Changing an antibody's interface with HPr

The target was a bacterial phosphocarrier protein of the HPr family.

Target sequence: MKEFKYVITDAEGIHARPAGELVKAAKEFSSKITITKDGKSGDCKKIFGVMALAVKCGNEVTITVEGEDEEAAAAKIEEFMKSNM

Starting antibody Fv, numbered sequentially along each chain: VH: EVQLVQSGAEVKKPGASVKVSCKASGYTYDHYSAHWVRQAPGQGLEWIGGILVSIGLIKYRQKFQGRVTMTADTSTSTVYMELSSLRSEDTAVYYCAREDFVIPGGQSDELSEVWGQGTLVTVSS VL: DVQVTQSPSSLSASVGDRVTITCRSSQSTEDLSGLIELSWYLHKPGKAPQLLIYEASNRASGVPDRFSGSGSGTDFTLTISSLQPEDFATYYCMQRVFLRSTFGQGTKVEIK

Folding the sequences together gives this model.
């Protein structure tokens, strides 16, 4: 299991377009990928699993990755979030 | 297990309004979407609208825009659909459906979609 | 406006037959990837609709193995490998873009 934290810097938070791109990136991997904010969790492979968390600019999220490709998935998702969120 | 219980059947006159409730029981969270779907006699399923409760995102099918209002009361785990200016064509069974976005125990591949039992709304003069 | 069209509108079949229902959408599920989903439902009179397949090919919990979904883009298929007596029903595909959902017109599967 791999885990990392990230503070959202996008002024609009995680809104529909970056949420959809995150989902697309997460679906490339077989690992289970979970986003958590304030003790509530969503599936990164489902658009409303991400959007329902209502993540805003300045909020910290935790990404948890578990599976056979968890190393590659965690690295890719972290890079994606740093570049796009 | 989440179960959805809808309010009872209603008989209305043309021009009136109806408000149908859909209450979730069991263990629930505020991270969910809800949808209203109807079936008129002899017709197929028709989506009316949907709400993503945690962020207040609401969409209606265009033909209902201006006549439908969907709301949620998270303190009672209840969603509502109100349809105004009723016509005989609005006679149908109205269903609610709910999807929770919680991953307790990490089982992301399990379906969490649940449907209510349906509410018959009859509009007759 | 998304249009979702099923074929056929109805069919007659016997127990044990292989049944194939198709669904075509005017909008590709590969547009806005991650934002567009296709599902299949079973509906019997007096009962709530029952989800069979989500995300084109994933079987919902408790749905028998004889049900399978396939397809991508604009064209999707529900297959029942060996029809059982309880499978005589109306089947719907549904495409969802964000919250917006569009049902196909339905396919009634009747006993021959």
């Amino acid at each position: 299991m791999k885990e990392f934290k990230y503070v959202i810097t996008d002024a609009e938070g995680i809104h529909a377009r970056p949420a959809g791109e995150l989902v697309k990136a997460a679906k490339e991997f077989s690992s289970k990928i979970t986003i958590t904010k304030d003790g509530k969790s969503g599936d990164c492979k489902k658009i409303f699993g991400v959007m329902a968390l209502a993540v805003k600019c300045g909020n910290e999220v935790t990404i948890t990755v578990e599976g056979e490709d968890e190393e590659a998935a965690a690295a890719k998702i972290e890079e994606f979030m740093k570049s796009n969120m | 297990e989440v179960q959805l219980v809808q309010s009872g059947a209603e008989v209305k006159k043309p021009g009136a309004s109806v408000k149908v409730s859909c209450k979730a029981s069991g263990y629930t969270y505020d991270h969910y979407s809800a949808h209203w779907v109807r079936q008129a006699p002899g017709q197929g399923l028709e989506w009316i609208g949907g709400i993503l409760v945690s962020i207040g995102l609401i969409k209606y099918r265009q033909k209902f825009q201006g006549r439908v209002t969907m709301t949620a009361d998270t303190s009672t785990s209840t969603v509502y659909m109100e349809l105004s200016s009723l016509r005989s064509e609005d006679t149908a069974v109205y269903y609610c459906a709910r999807e929770d976005f919680v991953i307790p125990g990490g089982q992301s591949d399990e379906l969490s979609e649940v449907w209510g039992q349906g509410t018959l709304v009859t509009v007759s003069s | 406006d998304v249009q979702v069209t099923q074929s056929p509108s109805s069919l007659s079949a016997s127990v044990g037959d292989r049944v194939t229902i198709t669904c075509r959408s005017s909008q590709s599920t590969e547009d806005l990837s991650g934002l567009i989903e296709l599902s299949w439902y079973l509906h019997k009179p007096g009962k709530a609709p029952q989800l069979l397949i989500y995300e084109a090919s994933n079987r919902a919990s408790g749905v028998p193995d004889r049900f399978s979904g396939s397809g991508s883009g604009t064209d999707f298929t529900l297959t029942i490998s060996s029809l059982q007596p309880e499978d005589f029903a109306t089947y719907y595909c549904m495409q969802r873009v964000f919250l917006r959902s569009t049902f196909g017109q339905g396919t009634k599967v009747e006993i021959k």

Every structure and effect reported here was predicted by computation, not measured.

The first candidate was heavy L52W + heavy S54L + light S33Q, and predicted binding deteriorated sharply from that of the starting design, the initial reference. Heavy L52 had rested against target F48 and A52, heavy S54 had hydrogen-bonded to the backbone of target A52, and light S33 had touched target K24. Leucine cannot make that side-chain bond and tryptophan may have been too bulky, but no reliable pose emerged to check this.

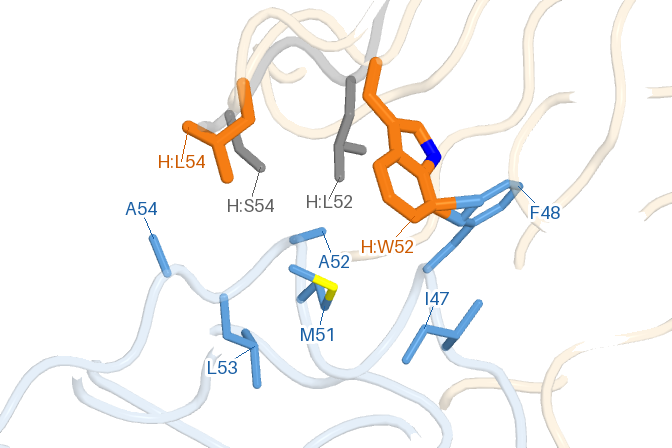
Heavy L52W + heavy S54L near target F48 and A52, with old side chains in gray, new ones in orange and target residues in blue. Only one of the repeated predictions is pictured each time, with dashes for its possible hydrogen bonds; some don't hold up in repeat predictions, and the text doesn't count them.

For heavy F101L + light G34R, the computed verdict was weaker binding. Heavy F101, in CDR-H3, had laid its ring against helical target residues F48 and G49, while light G34 had grazed target V23 and I47. The candidate could not be placed with confidence, leaving either the lost ring or the added arginine as a possible cause.

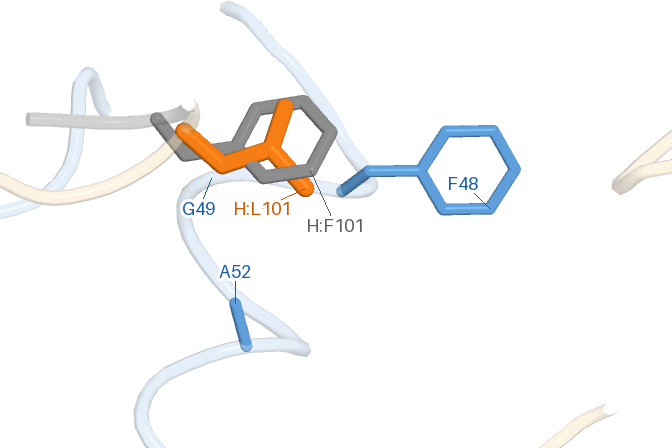
Heavy F101L beside target F48, G49 and A52.

According to the prediction, heavy S33L + heavy G105P + heavy E110D bound better than the reference. None of the old residues had kept steady contact with the target. Now heavy L33 reached target F48 and heavy P105 lay against target G39 and K40, while heavy D110 stayed unengaged. Added nonpolar contact, perhaps with a stiffer CDR-H3, probably helped. This candidate became the reference.

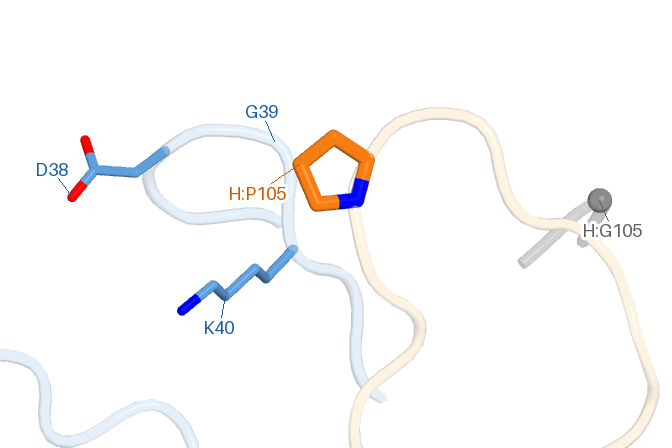
Heavy G105P near target G39 and K40, with the old binder laid onto the new pose.

Modelled binding after heavy H31V + light S33N was worse than that of the reference. Heavy V31 kept the histidine's contact with target A52 but lost K40, and heavy V102 came away from target K40, A52 and L53. Light N33 settled against target K24 and heavy I103 reached target D43, apparently without making up the loss.

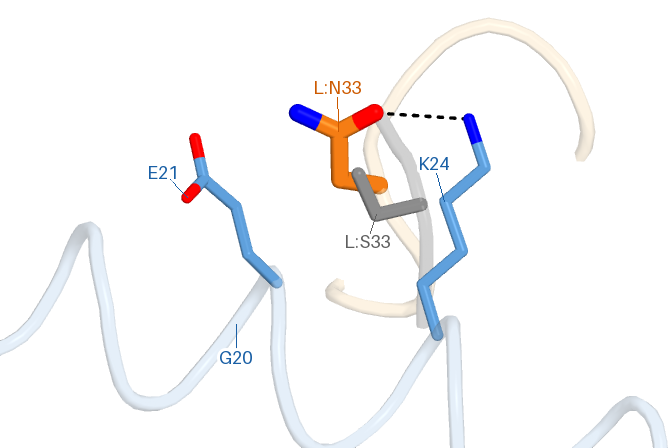
Light S33N beside target G20, E21 and K24.

With heavy V102Y + light S33D + light R96W, predicted binding worsened. The pose shifted, light D33 formed a salt bridge with target K24, and light W96 met target I47 and F48. However, heavy Y102 lay against target S41, leaving the valine's place on K40, A52 and L53. That spot may suit a compact side chain better than a large ring.

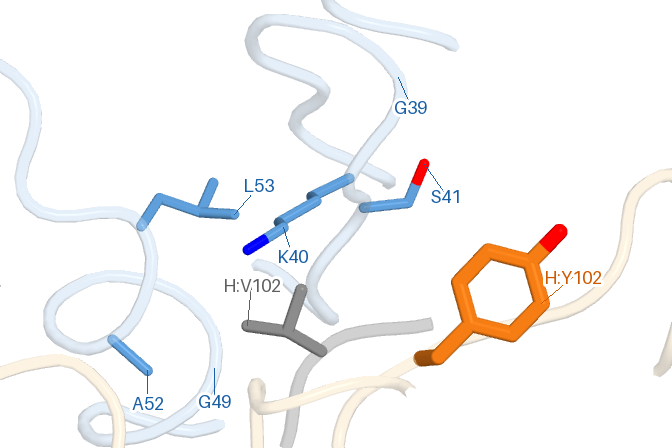
Heavy V102Y among target K40, S41, A52 and L53.

When heavy H31K + heavy F101I + light E55Q went into the reference, computed binding was greatly weakened. With no dependable pose, only the old contacts offered clues. Lysine put a positive charge where histidine had touched target K40, isoleucine removed the ring from target F48 and G49, and glutamine neutralized the salt-bridge partner of target K46. Any of these could have hurt.

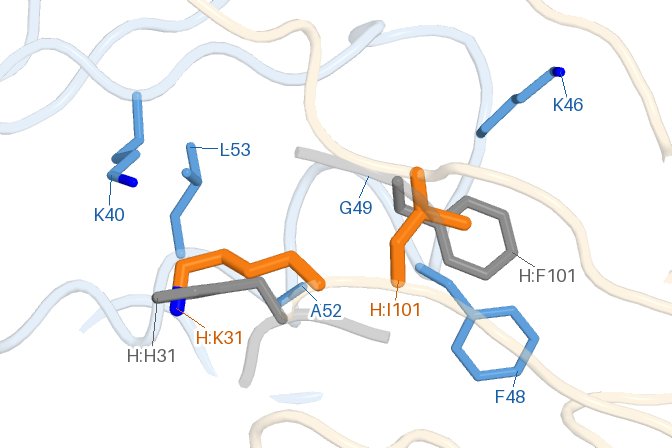
Heavy H31K + heavy F101I near target K40, F48 and G49.

Next came heavy F101S + light S33E, and predicted binding deteriorated. The small serine only brushed target F48 and G49, where the ring had sat, and light E33 only grazed target K24. The pose moved and heavy V102 lost target K40, A52 and L53, suggesting that the neighboring CDR-H3 contacts depended on each other.

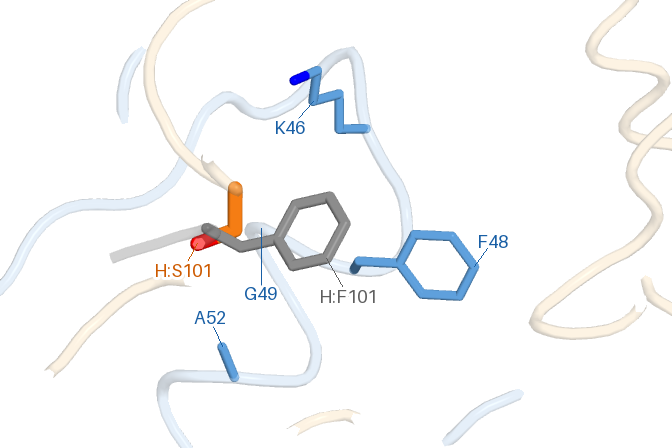
Heavy F101S beside target F48, G49 and A52.

The modelled verdict on heavy I103L + light Y54F + light F98R was much weaker binding. Light F98, in CDR-L3, had covered target A16, I47, F48 and M51, whereas arginine found no steady contact. Heavy L103 kept the backbone hydrogen bond to target S41, but in the shifted pose, target K46 lost its faint contact with light position 54 and its salt bridge with light E55. Offering a charge to a nonpolar patch was a likely cause.

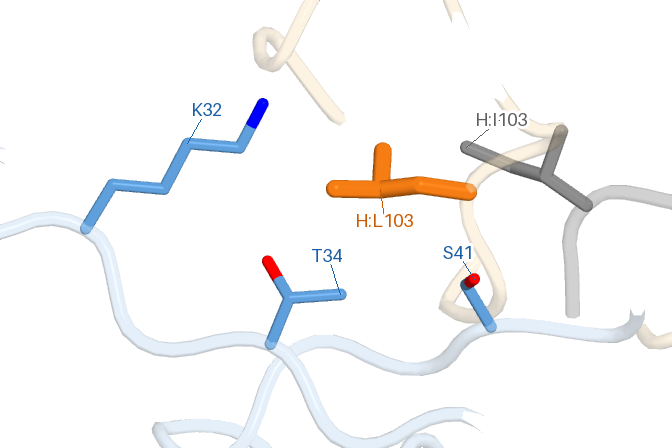
Heavy I103L near target K32, T34 and S41.

Heavy F101V + light S33I + light G34N was predicted to bind about as well as the reference, which stayed in place. Valine held target F48 but lost G49, light I33 met target G20, and light N34 made no steady contact. Heavy I55 gained target M51, so small gains may have balanced small losses.

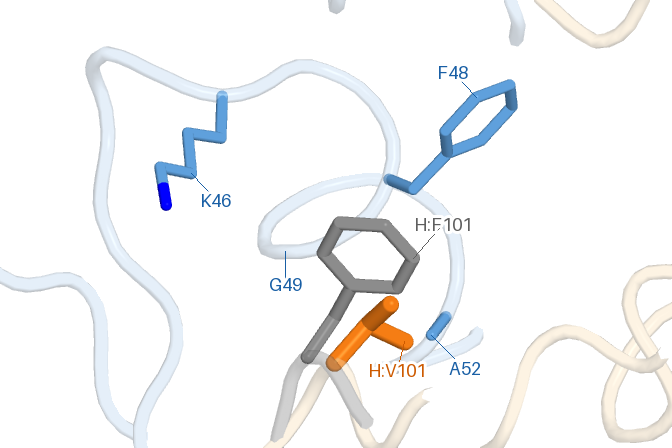
Heavy F101V beside target F48 and G49.

After heavy L33M + light S33R + light F98M, computed binding was worse than the reference's. Heavy M33 lost target F48, and light M98 kept only target M51 from the phenylalanine's patch. Light R33 came close to the like charge of target R17, and the bridge from light E55 to target K46 disappeared. Thinner packing and repulsion could both have contributed.

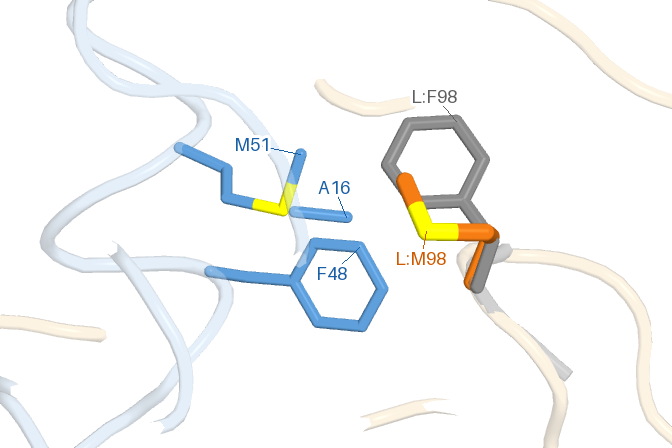
Light F98M near target A16, F48 and M51, with the old binder laid onto the new pose.

With heavy H31G + heavy F101H, predicted binding improved. Glycine gave up target K40 and only skimmed A52, while heavy H101 kept a ring on target F48 but lost G49. These reduced contacts did not explain the gain. Both changes were carried into the new reference.

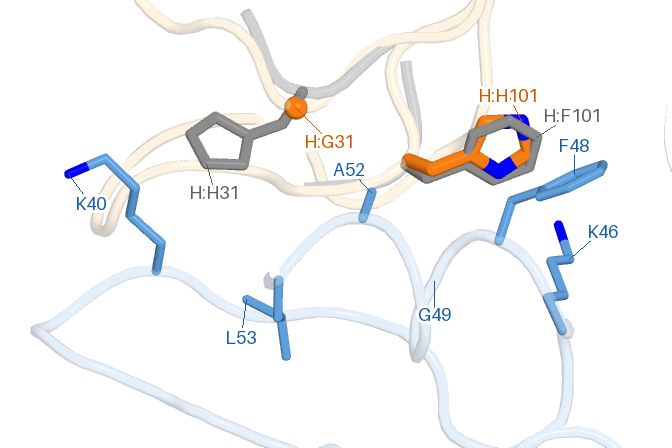
Heavy H31G + heavy F101H near target K40, F48 and A52.

Introducing heavy L52Y + heavy I55F + light S33V greatly weakened modelled binding. In CDR-H2, heavy L52 had fitted against target F48, M51 and A52, and heavy I55 against target M51 and A54. Light S33 had touched target K24. Two aromatic rings may have crowded the target helix, though the new pose was too uncertain to tell.

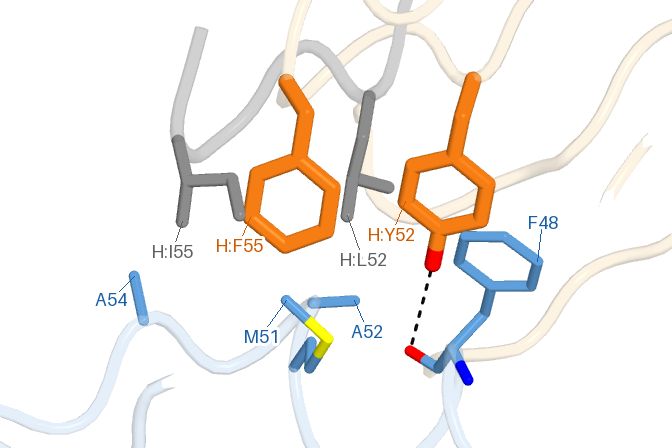
Heavy L52Y + heavy I55F beside target F48, M51, A52 and A54.

The next candidate was heavy I103P + light Y54A + light R96Y, and predicted binding deteriorated steeply. Proline, which has no backbone NH to donate, lost the isoleucine's hydrogen bond with target S41, and heavy P105 left target G39. Light A54 no longer brushed target K46. Light Y96 gained packing on target F48, but the disturbance to CDR-H3 plausibly mattered more.

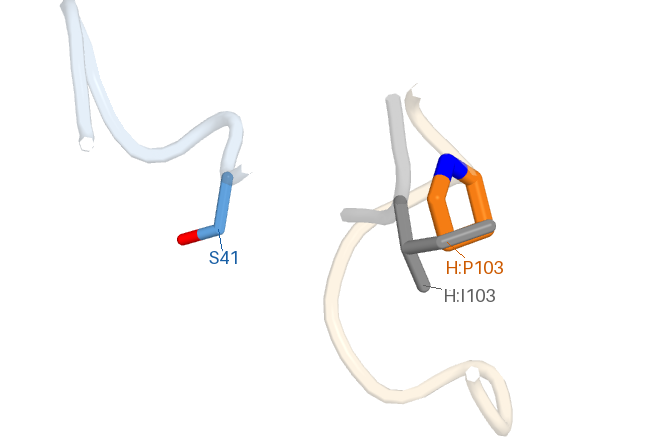
Heavy I103P beside target S41.

For heavy H101F + heavy P104L, the computed verdict was improved binding. The restored phenylalanine touched target K46 and G49 as well as F48, and leucine leaned on target K40, which proline had only grazed. Heavy Y29 also gained a hydrogen bond to the backbone of target A52. Fuller packing at either changed position may have helped, and this candidate became the reference.

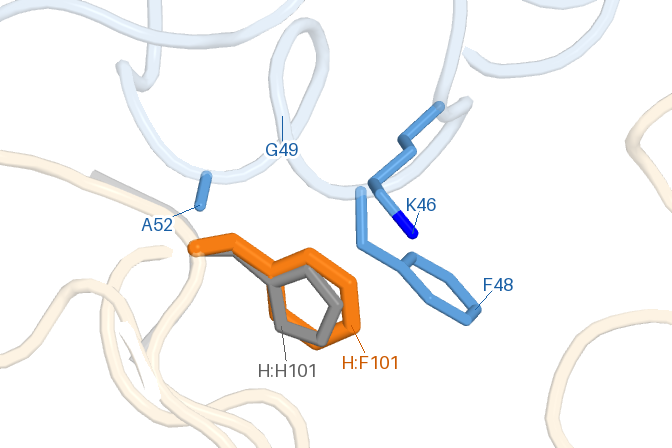
Heavy H101F among target K46, F48 and G49.

According to the prediction, heavy G31W + heavy V102M + heavy I103Y bound far worse than the reference. Heavy W31 spread over a patch including target K40, A52 and L53, which heavy M102 had vacated. Heavy Y103 kept the backbone bond to target S41 and added a hydrogen bond to D43. Yet heavy Y29 lost target K40 and A52, and heavy I55 lost target M51. The larger residues seemed to displace better contacts than they made.

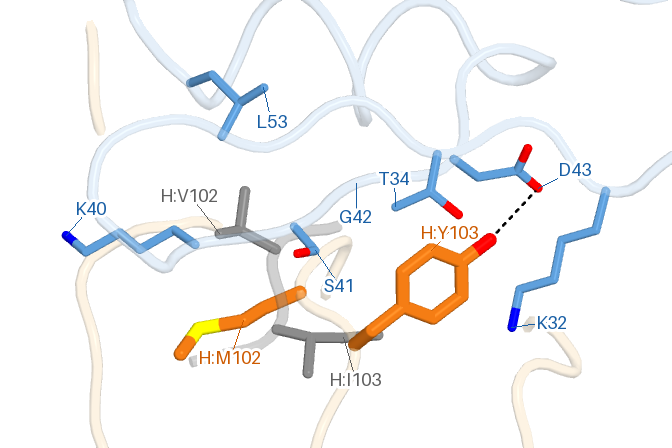
Heavy V102M + heavy I103Y near target K40, S41, D43 and L53.

Modelled binding after heavy F101W + light L35I was on par with that of the reference, which was retained. Tryptophan covered target K46, F48 and G49 as phenylalanine had, suggesting room for a larger ring. Light I35 loosened on target I47, heavy Y29 lost its bond to target A52, and heavy L52 gained target M51.

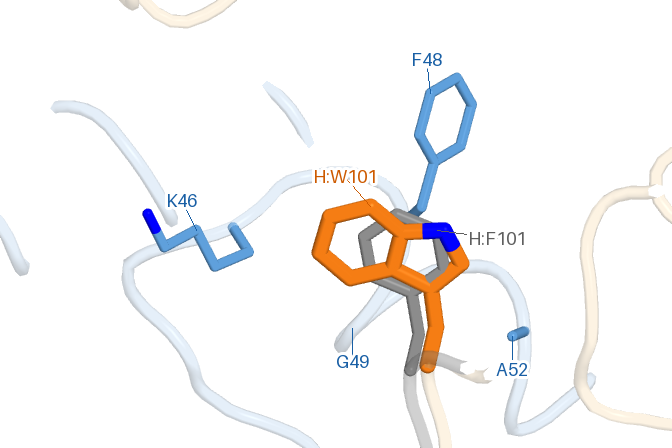
Heavy F101W beside target K46, F48 and G49.

With heavy L33Y + heavy D109E, predicted binding held about level, and neither change was kept. Tyrosine sat more fully on target F48 than leucine had, and glutamate preserved the salt bridge with target K32, which apparently accepted either acid. Loss of the bond from heavy Y29 to target A52 may have offset the added packing.

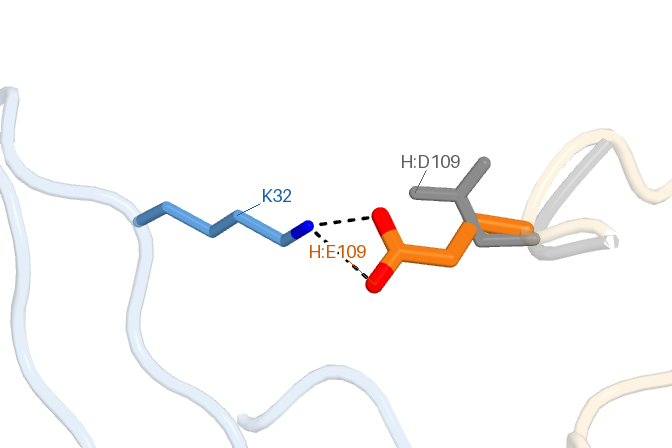
Heavy D109E beside target K32.

When heavy F101G + heavy V102I + light G34W was introduced, computed binding was greatly weakened. Isoleucine kept the valine's contacts, and light W34 reached target G20, V23 and K24. Glycine, however, surrendered the packing on target K46, F48 and G49, and heavy Y29 lost its bond to target A52. The missing side chain was a likely cause, although it was not tested alone.

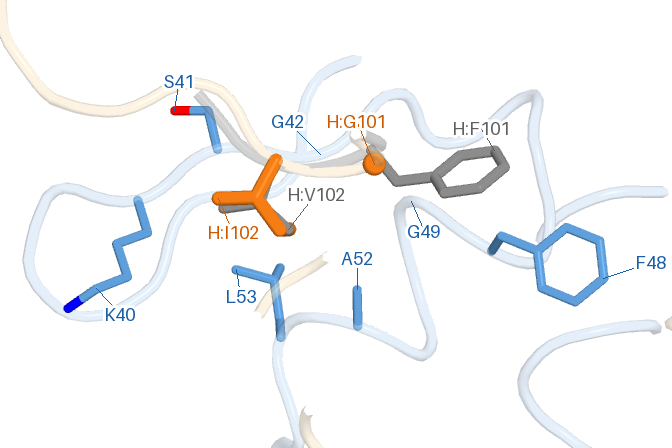
Heavy F101G + heavy V102I near target K40, F48, G49 and L53.

The best design overall was the reference carrying heavy H31G + heavy S33L + heavy P104L + heavy G105P + heavy E110D, with the light chain unchanged. It was predicted to bind far better than the start, with a confidently modelled interface.

Final sequence: VH: EVQLVQSGAEVKKPGASVKVSCKASGYTYDGYLAHWVRQAPGQGLEWIGGILVSIGLIKYRQKFQGRVTMTADTSTSTVYMELSSLRSEDTAVYYCAREDFVILPGQSDDLSEVWGQGTLVTVSS VL: DVQVTQSPSSLSASVGDRVTITCRSSQSTEDLSGLIELSWYLHKPGKAPQLLIYEASNRASGVPDRFSGSGSGTDFTLTISSLQPEDFATYYCMQRVFLRSTFGQGTKVEIK

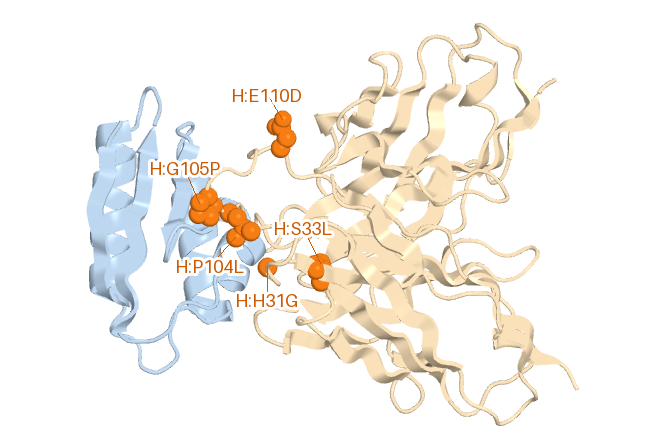
The whole final complex, with the target in pale blue, the binder in pale orange and side chains that differ from the start as orange spheres.

The predictions favored nonpolar cover for the target helix around I47, F48 and M51, supplied by heavy L52, I55 and F101 and light L35, F98 and L99. Candidates fared best with aliphatic residues at heavy 52 and 55, phenylalanine at light 98 and a ring at heavy 101, although valine there was tolerated in one combination.

Along target G39 to S41, they favored compact heavy V102, a backbone hydrogen bond from heavy I103, and nonpolar packing from heavy L104 and P105. Heavy Y29 and S54 offered hydrogen bonds to the backbone of target A52, while acids at heavy 109 and light 55 paired with target K32 and K46.

Because changes always came in groups, the warnings are inferences. The predictions disfavored large rings at heavy 52, longer or aromatic side chains at heavy 102, glycine or serine at heavy 101, proline at heavy 103, and a charge at light 98, where the target presented a nonpolar surface.